# A helical minibinder against the protease Prp

The target was the ribosomal processing cysteine protease Prp from Eubacterium, possibly a single domain of it. Its site was a largely helical surface that mixed hydrophobic side chains with polar and acidic ones.

Target sequence: MTNITFYKTNNSFVGFRVLGHSGYAEEGSDIVCAGISVLTINFINSVDSFTNDKFILNENPDKALIEFKFKSKSSEQSQLLFKSLALGLNDLYEENRDFISLDYKEV

The starting design, a 69-residue minibinder, met this surface mainly through two helices.

Starting sequence: MVNFEEIFPEFDPYSPRGVRKAKEFYLEQLREMKEEGDEEGAEFIEKVIELLEKEVEEVIKYIEEEASQ

Co-folded model of the target and the binder:
Amino acid sequence: MTNITFYKTNNSFVGFRVLGHSGYAEEGSDIVCAGISVLTINFINSVDSFTNDKFILNENPDKALIEFKFKSKSSEQSQLLFKSLALGLNDLYEENRDFISLDYKEV
Amino acid sequence: MVNFEEIFPEFDPYSPRGVRKAKEFYLEQLREMKEEGDEEGAEFIEKVIELLEKEVEEVIKYIEEEASQ
Repeated sequence: MTNITFYKTNNSFVGFRVLGHSGYAEEGSDIVCAGISVLTINFINSVDSFTNDKFILNENPDKALIEFKFKSKSSEQSQLLFKSLALGLNDLYEENRDFISLDYKEV
Repeated sequence: MVNFEEIFPEFDPYSPRGVRKAKEFYLEQLREMKEEGDEEGAEFIEKVIELLEKEVEEVIKYIEEEASQ
């Protein structure tokens, strides 16, 4: 099961964590994991390539862990990117409830 | 010319649908920014979409290579 947590402060997105393998299929053919990976990678790369926002990225391949946190208040561009990420991951969660958990955490 | 969708109509390179939802959000934002004359915002979104399409293509190639085994 893949655990997805969005981090919020005063109703503003400040980061996220993706932890664990989905268990949908073997790693090379797991379309659930592929969708999660595309969405998270596109978000991180877009923030890094197209905005000036600073962030901390924590990865642990053995746990299938990706954790992203803005260091400070993010730009409107990054908030728009975050909205897209949230829409995509919520849609994946709704289609794959046996393989994905999705939670929000006030920080 | 035969395209991939005519051969494999059930195959969707944006399956799972979450990736399609994210792209559709960007396309709607792009449409709105162009209507408002926000060229800087539109350019930003176009770059994000272009990157997403390349990343999706990489995943498709990976899946096809594994299937060719």

All structures and binding outcomes here were predictions, with no experimental measurement behind them. Each step mutated the running best, initially the starting design, and was compared with it.

## 1. A22K, L51Q and E55Y

The binder's A22 backbone hydrogen-bonded to target S84, L51 lay against target N45 and F50, and E55 touched target I41 and hydrogen-bonded to N42 and N45. With these mutations installed, the binder was predicted to be far inferior. No reliable pose emerged. Crowding at position 22 or lost hydrogen bonds could have contributed, but the effects were inseparable.

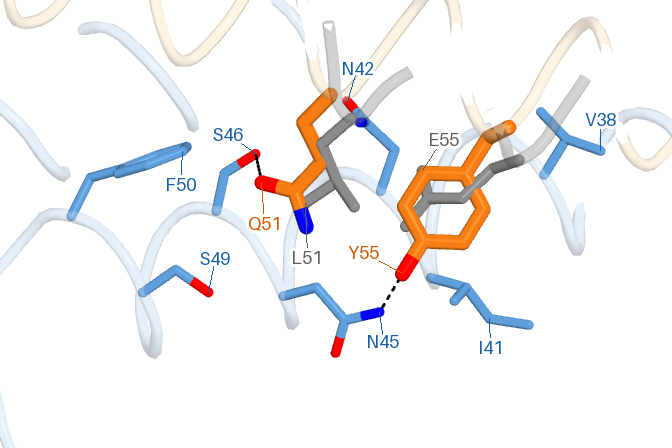
E55Y and L51Q near target N42, N45 and F50, with old side chains gray, new ones orange and target residues blue. Throughout, dashed lines are the polar contacts of just the one model drawn; the text goes by what most predictions agree on, which may be fewer bonds.

## 2. A22V, Y26L and E55Q

Binder A22 and E55 were mutated together with Y26, which rested on target L81 and hydrogen-bonded to S84. Within the binder, these changes sharply decreased predicted affinity. V22 touched target L39 and S84, L26 only grazed S84, and neither hydrogen-bonded to it. Q55 still bonded to target N42, but not N45. The thinner polar network was a plausible cause.

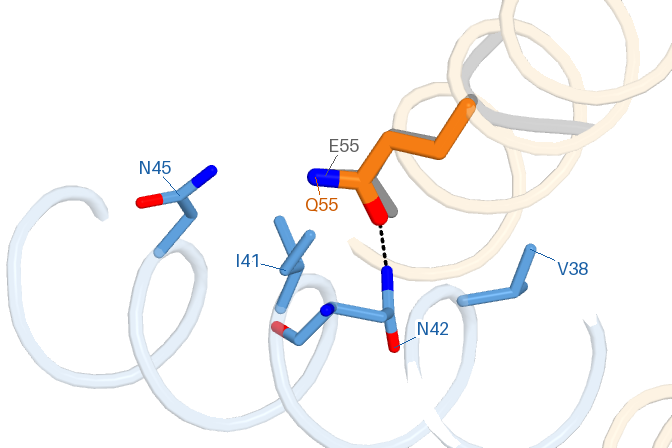
E55Q with target V38, I41, N42 and N45.

## 3. F44L

The binder's F44, on its second helix, sat against target F50, Q77 and L81. Predicted binding strength for the F44L variant was lower than for the running best. Leucine reached the same residues and target L80, but the binder adopted a different pose. The flat aromatic ring probably seated the helix in a way that leucine could not.

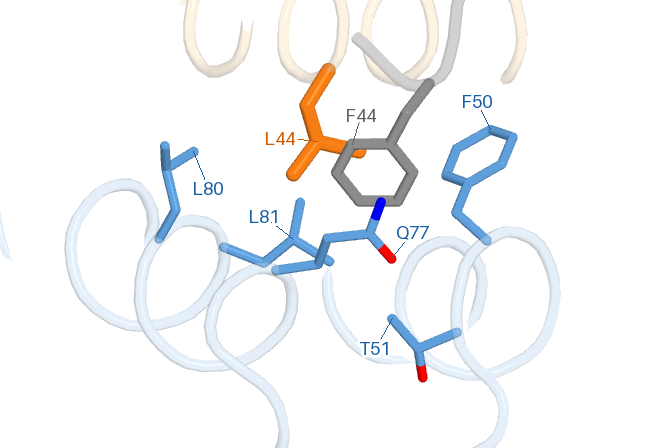
F44L with target F50, Q77, L80 and L81.

## 4. R17Y, M33V and V48F

Binder R17 touched target D91 and formed a salt bridge with E95, M33 brushed target L80, and V48 nestled among target S46, F50 and L81. Against the target, this form was predicted to perform far worse than the running best. Its placement was uncertain. Losing the charge pair or overfilling the space at position 48 might explain the result.

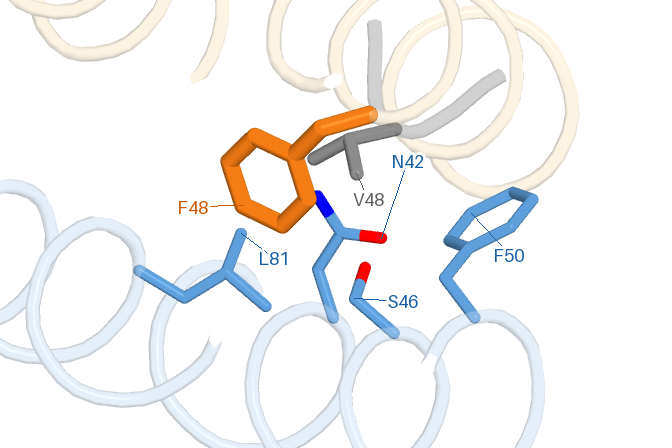
V48F with target N42, S46, F50 and L81.

## 5. Y26L

This mutation changed only Y26, the first-helix tyrosine that contacted target L81 and S84. With leucine swapped in, the design ended up a much weaker binder in the prediction. It docked differently, with L26 against target V38. Leucine lacks both the ring and the hydroxyl, so the tyrosine likely helped fix the binder's orientation. This mutation alone could have accounted for step 2.

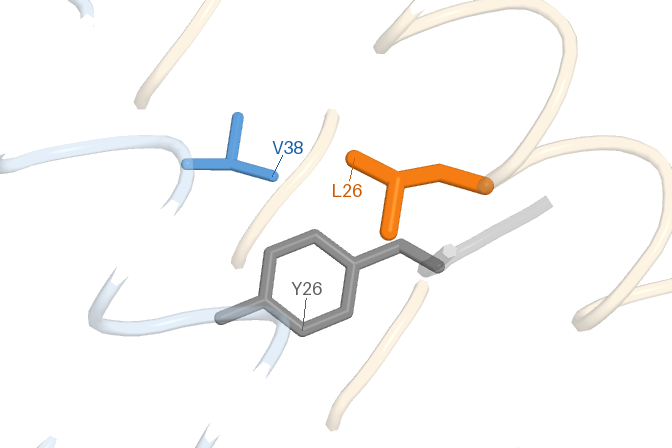
Y26L with target V38, the old binder superposed on the new pose.

## 6. K21A, F44H and E55L

Binder K21 lay against target D91, F44 against target F50, Q77 and L81, and E55 bonded to the target's N42 and N45. Predicted affinity after these mutations was greatly reduced, and no dependable pose was found. The set removed a positive charge beside an acid, made a hydrophobic contact more polar and eliminated a hydrogen-bonding side chain; any of these might have mattered.

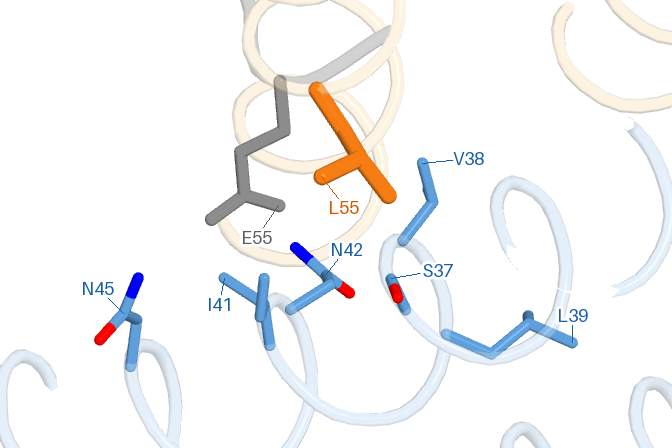
E55L near target I41, N42 and N45, the variant superposed on the earlier design's pose.

## 7. V59M, I63L and E66K

Toward the end of the binder's second helix, V59 touched target A34 and V38, I63 had no lasting target contact, and E66 skimmed target G28. With these mutations installed, the binder was predicted to be superior, and it became the running best.

M59 kept the valine's partners, L63 reached target D30 and A34, and K66 formed a salt bridge with D30. Binder K21 also gained contact with target L87. Extended packing and an acid-to-base change near D30 probably helped, although no mutation could be credited individually.

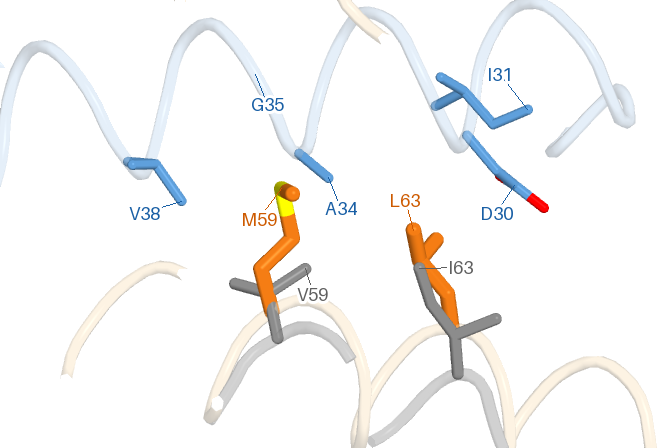
V59M and I63L with target D30, A34 and V38.

## 8. V48Y

The binder's V48 occupied the space bounded by target S46, F50 and L81. Within the binder, the V48Y change severely decreased predicted affinity, leaving no trustworthy pose. The space was probably too tight for an aromatic ring, a reading consistent with V48F in step 4.

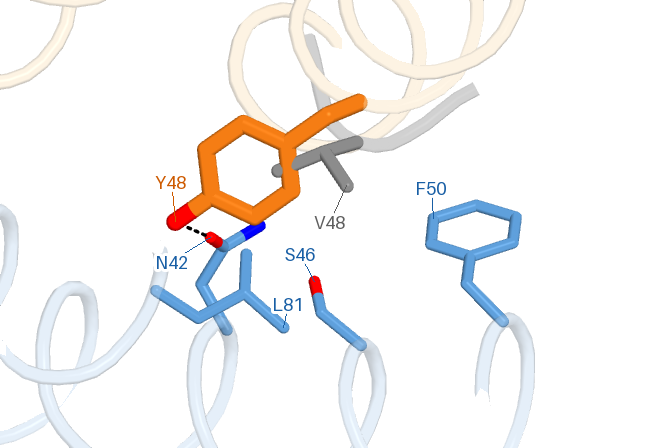
V48Y with target N42, S46, F50 and L81.

## 9. E64K

Binder E64, on the second helix, made no persistent contact with the target. Predicted binding strength for the E64K variant was about level with the running best. The lysine found no partner either, which likely explained why the charge reversal mattered little. It was not kept.

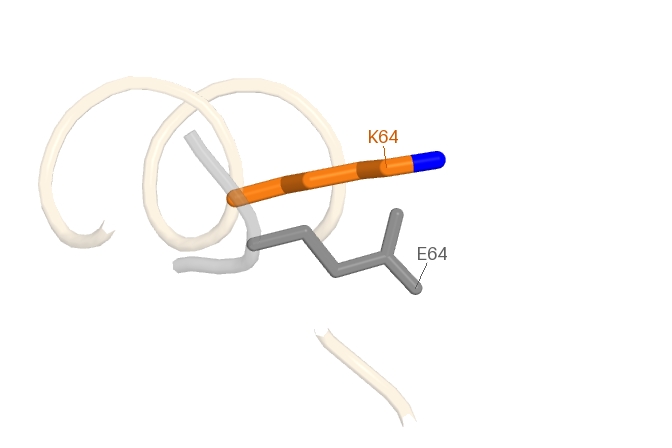
E64K, with no target residue near enough to draw.

## 10. E10K

Binder E10 lay in a loop without steady target contact. Against the target, the E10K form was predicted to perform better than the running best, and replaced it.

K10 also stayed clear of the target. Elsewhere, binder V19 gained contact with target V38, while binder P16, K21 and L63 lost contact with target I31, L87 and D30, respectively. These shifts did not explain the gain; a longer-range electrostatic effect was possible but unproven.

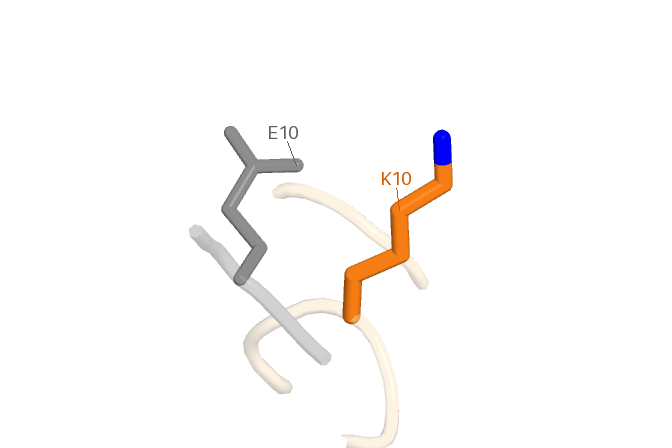
E10K, with no target residue close enough to show.

## 11. A22N, V48I and L52D

Binder A22 bonded through its backbone to target S84, V48 touched target S46, F50 and L81, and L52 leaned on target N42. With these mutations swapped in, the design was modelled as a far weaker binder and could not be placed with confidence. Enlarging two small residues may have crowded the interface, and burying an aspartate may have been costly.

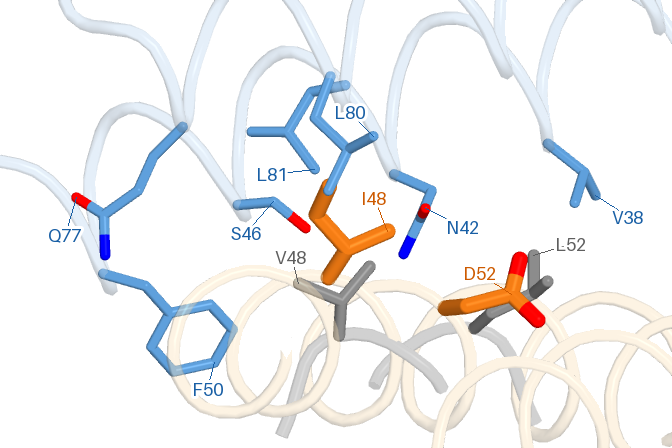
V48I and L52D near target N42, F50 and L81, the variant superposed on the earlier design's pose.

## 12. G18Y, Y26W and Q29Y

On the binder's first helix, the G18 backbone hydrogen-bonded to target D91, Y26 engaged target L81 and S84, and Q29 touched target L80. Computed affinity after these mutations was much reduced.

W26 retained the hydrogen bond to S84, and Y29 stayed on L80. Y18 touched target G35, V38 and L92, but its backbone bond to D91 was gone, as was a salt bridge from binder R17 to D91. Binder F44 and I45 also lost contact with target T51 and L80, respectively. The added bulk probably disturbed a close fit.

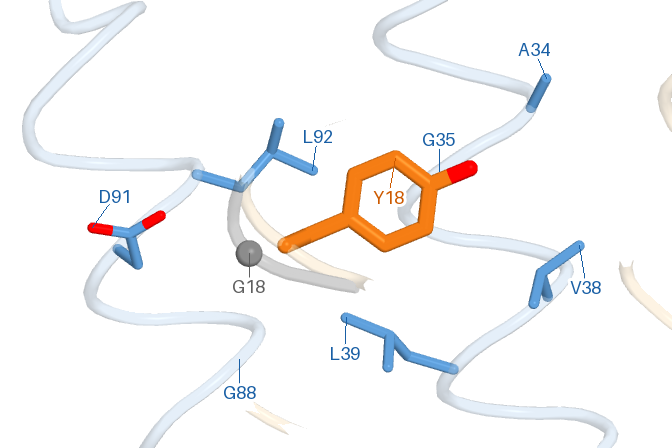
G18Y with target G35, V38, D91 and L92.

## 13. E36R

Binder E36, on the first helix, had no stable target contact. With E36R installed, the binder was predicted to be roughly equivalent, and the mutation was not retained. R36 stayed off the interface. Binder P16 regained target I31 and K21 formed a salt bridge with target D91, without evident benefit. Added positive charge was therefore no general route to improvement.

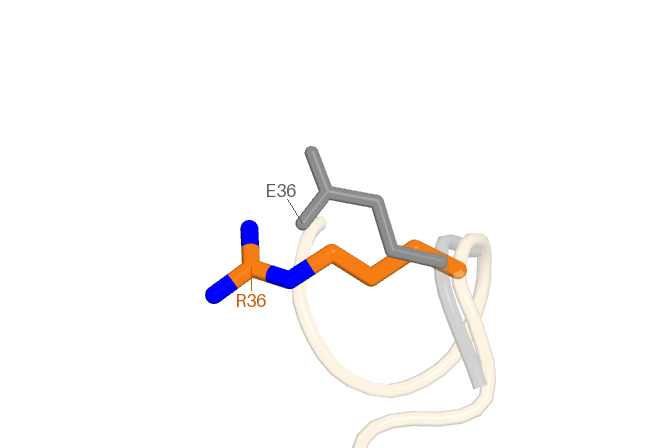
E36R, with no target residue within drawing range.

## 14. K21L

The binder's K21 lay on the first helix against target D91. Within the binder, the K21L change markedly decreased predicted affinity. The pose changed, and L21 touched target L92 instead. Lysine likely suited this acidic neighborhood, whereas leucine could not complement the carboxylate.

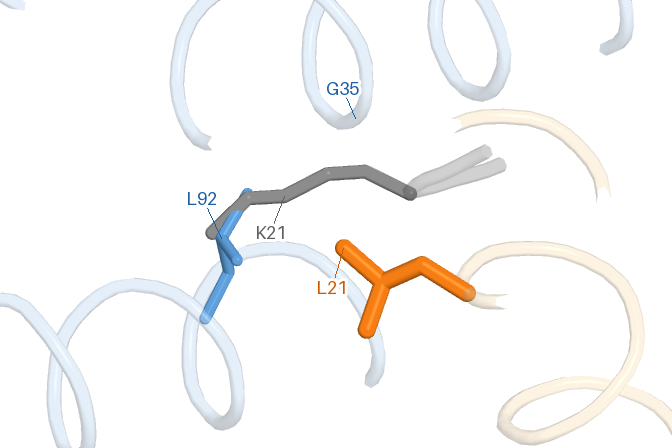
K21L with target G35 and L92, the old binder superposed on the new pose.

## 15. F44L

In the running best, binder F44 touched target T51 as well as F50, Q77 and L81. Predicted binding strength for the F44L variant was far lower than for the running best. Leucine exchanged T51 for L80, and the pose shifted. The binder's R17 salt bridge to target D91 and Y26 hydrogen bond to target S84 both disappeared, suggesting that the ring helped position the whole interface.

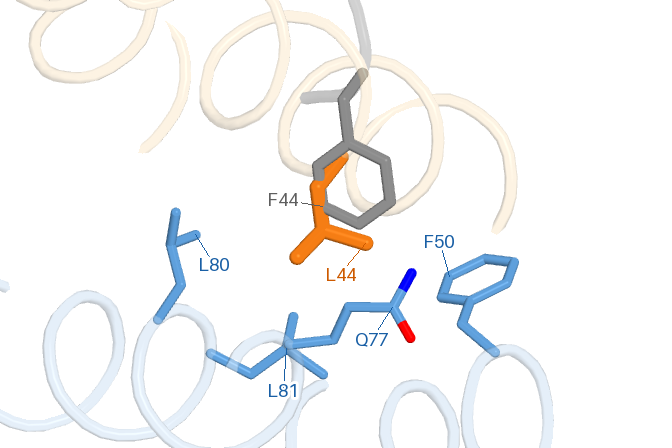
F44L with target F50, Q77, L80 and L81, the old binder superposed on the new pose.

## 16. G18H

Binder G18, which had no side chain, made a backbone hydrogen bond to target D91. Against the target, the G18H form was predicted to perform worse than the running best. Histidine touched target G35 and L92, but both the backbone bond and binder R17's salt bridge to D91 were lost. As with tyrosine in step 12, a bulky side chain apparently prevented close approach.

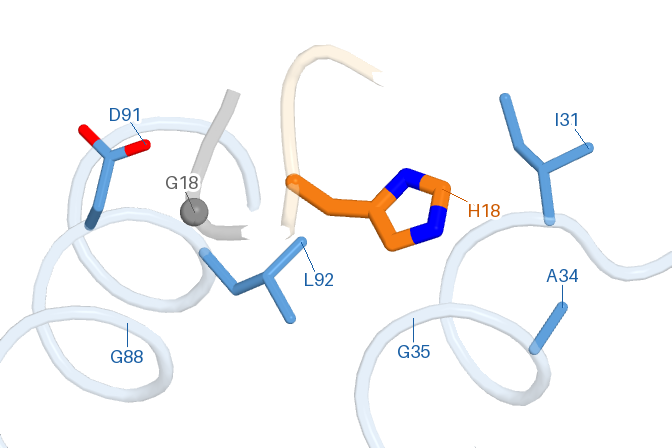
G18H with target G35, D91 and L92.

## 17. F25R, F44Y and E55K

Binder F25 spanned target L80, K83, S84 and L87, F44 touched target F50, T51, Q77 and L81, and E55 bonded to target N42 and N45. With these mutations swapped in, the design ended up a far weaker binder in the model, without a credible pose. Arginine among leucines, an added hydroxyl and the loss of a hydrogen-bond acceptor were all possible causes.

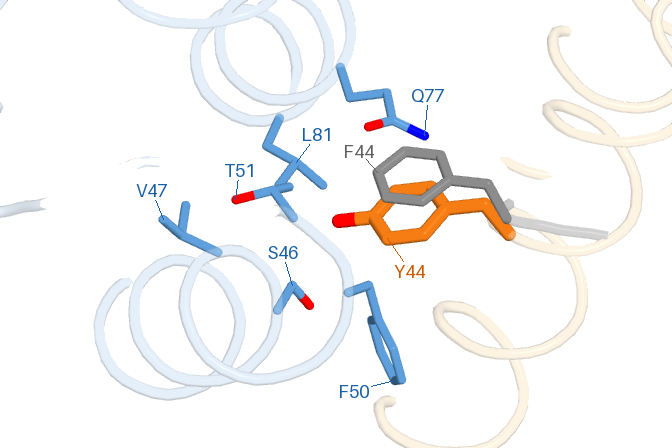
F44Y near target F50, T51, Q77 and L81, the variant superposed on the earlier design's pose.

## The resulting design

The best design came from step 10 and carried E10K, V59M, I63L and E66K. It was predicted to bind better than the start, with a confidently modelled interface, although the K66 salt bridge did not persist.

Final sequence: MVNFEEIFPKFDPYSPRGVRKAKEFYLEQLREMKEEGDEEGAEFIEKVIELLEKEVEEMIKYLEEKASQ

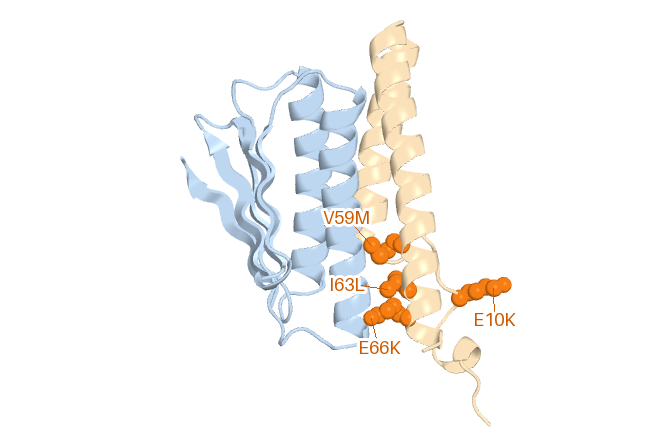
The final complex, with the target pale blue, the binder pale orange and side chains differing from the start as orange spheres.

## What the target wants from a binder

The predictions favored a close fit along both binder helices. Near target D91 and E95, they favored glycine at position 18, flanked by basic R17 and K21. Target F50, L81 and S84 were best served by the binder's aromatic F44, compact V48 and hydrogen-bonding Y26. Single mutations supported the preferences at 18, 21, 26, 44 and 48.

Binder R17, the small A22, F25 on the target's leucines and E55 at its asparagines also carried the interface, but were changed only in combinations. The favorable set of M59, L63 and K66 likewise went unseparated, and the benefit of K10 remained unexplained.

The predictions argued against bulky rings at binder positions 18 and 48, and against leucine at 21, 26 or 44. New hydrophobic contacts did not compensate when the pose moved or the polar bonds to target S84 and D91 were lost.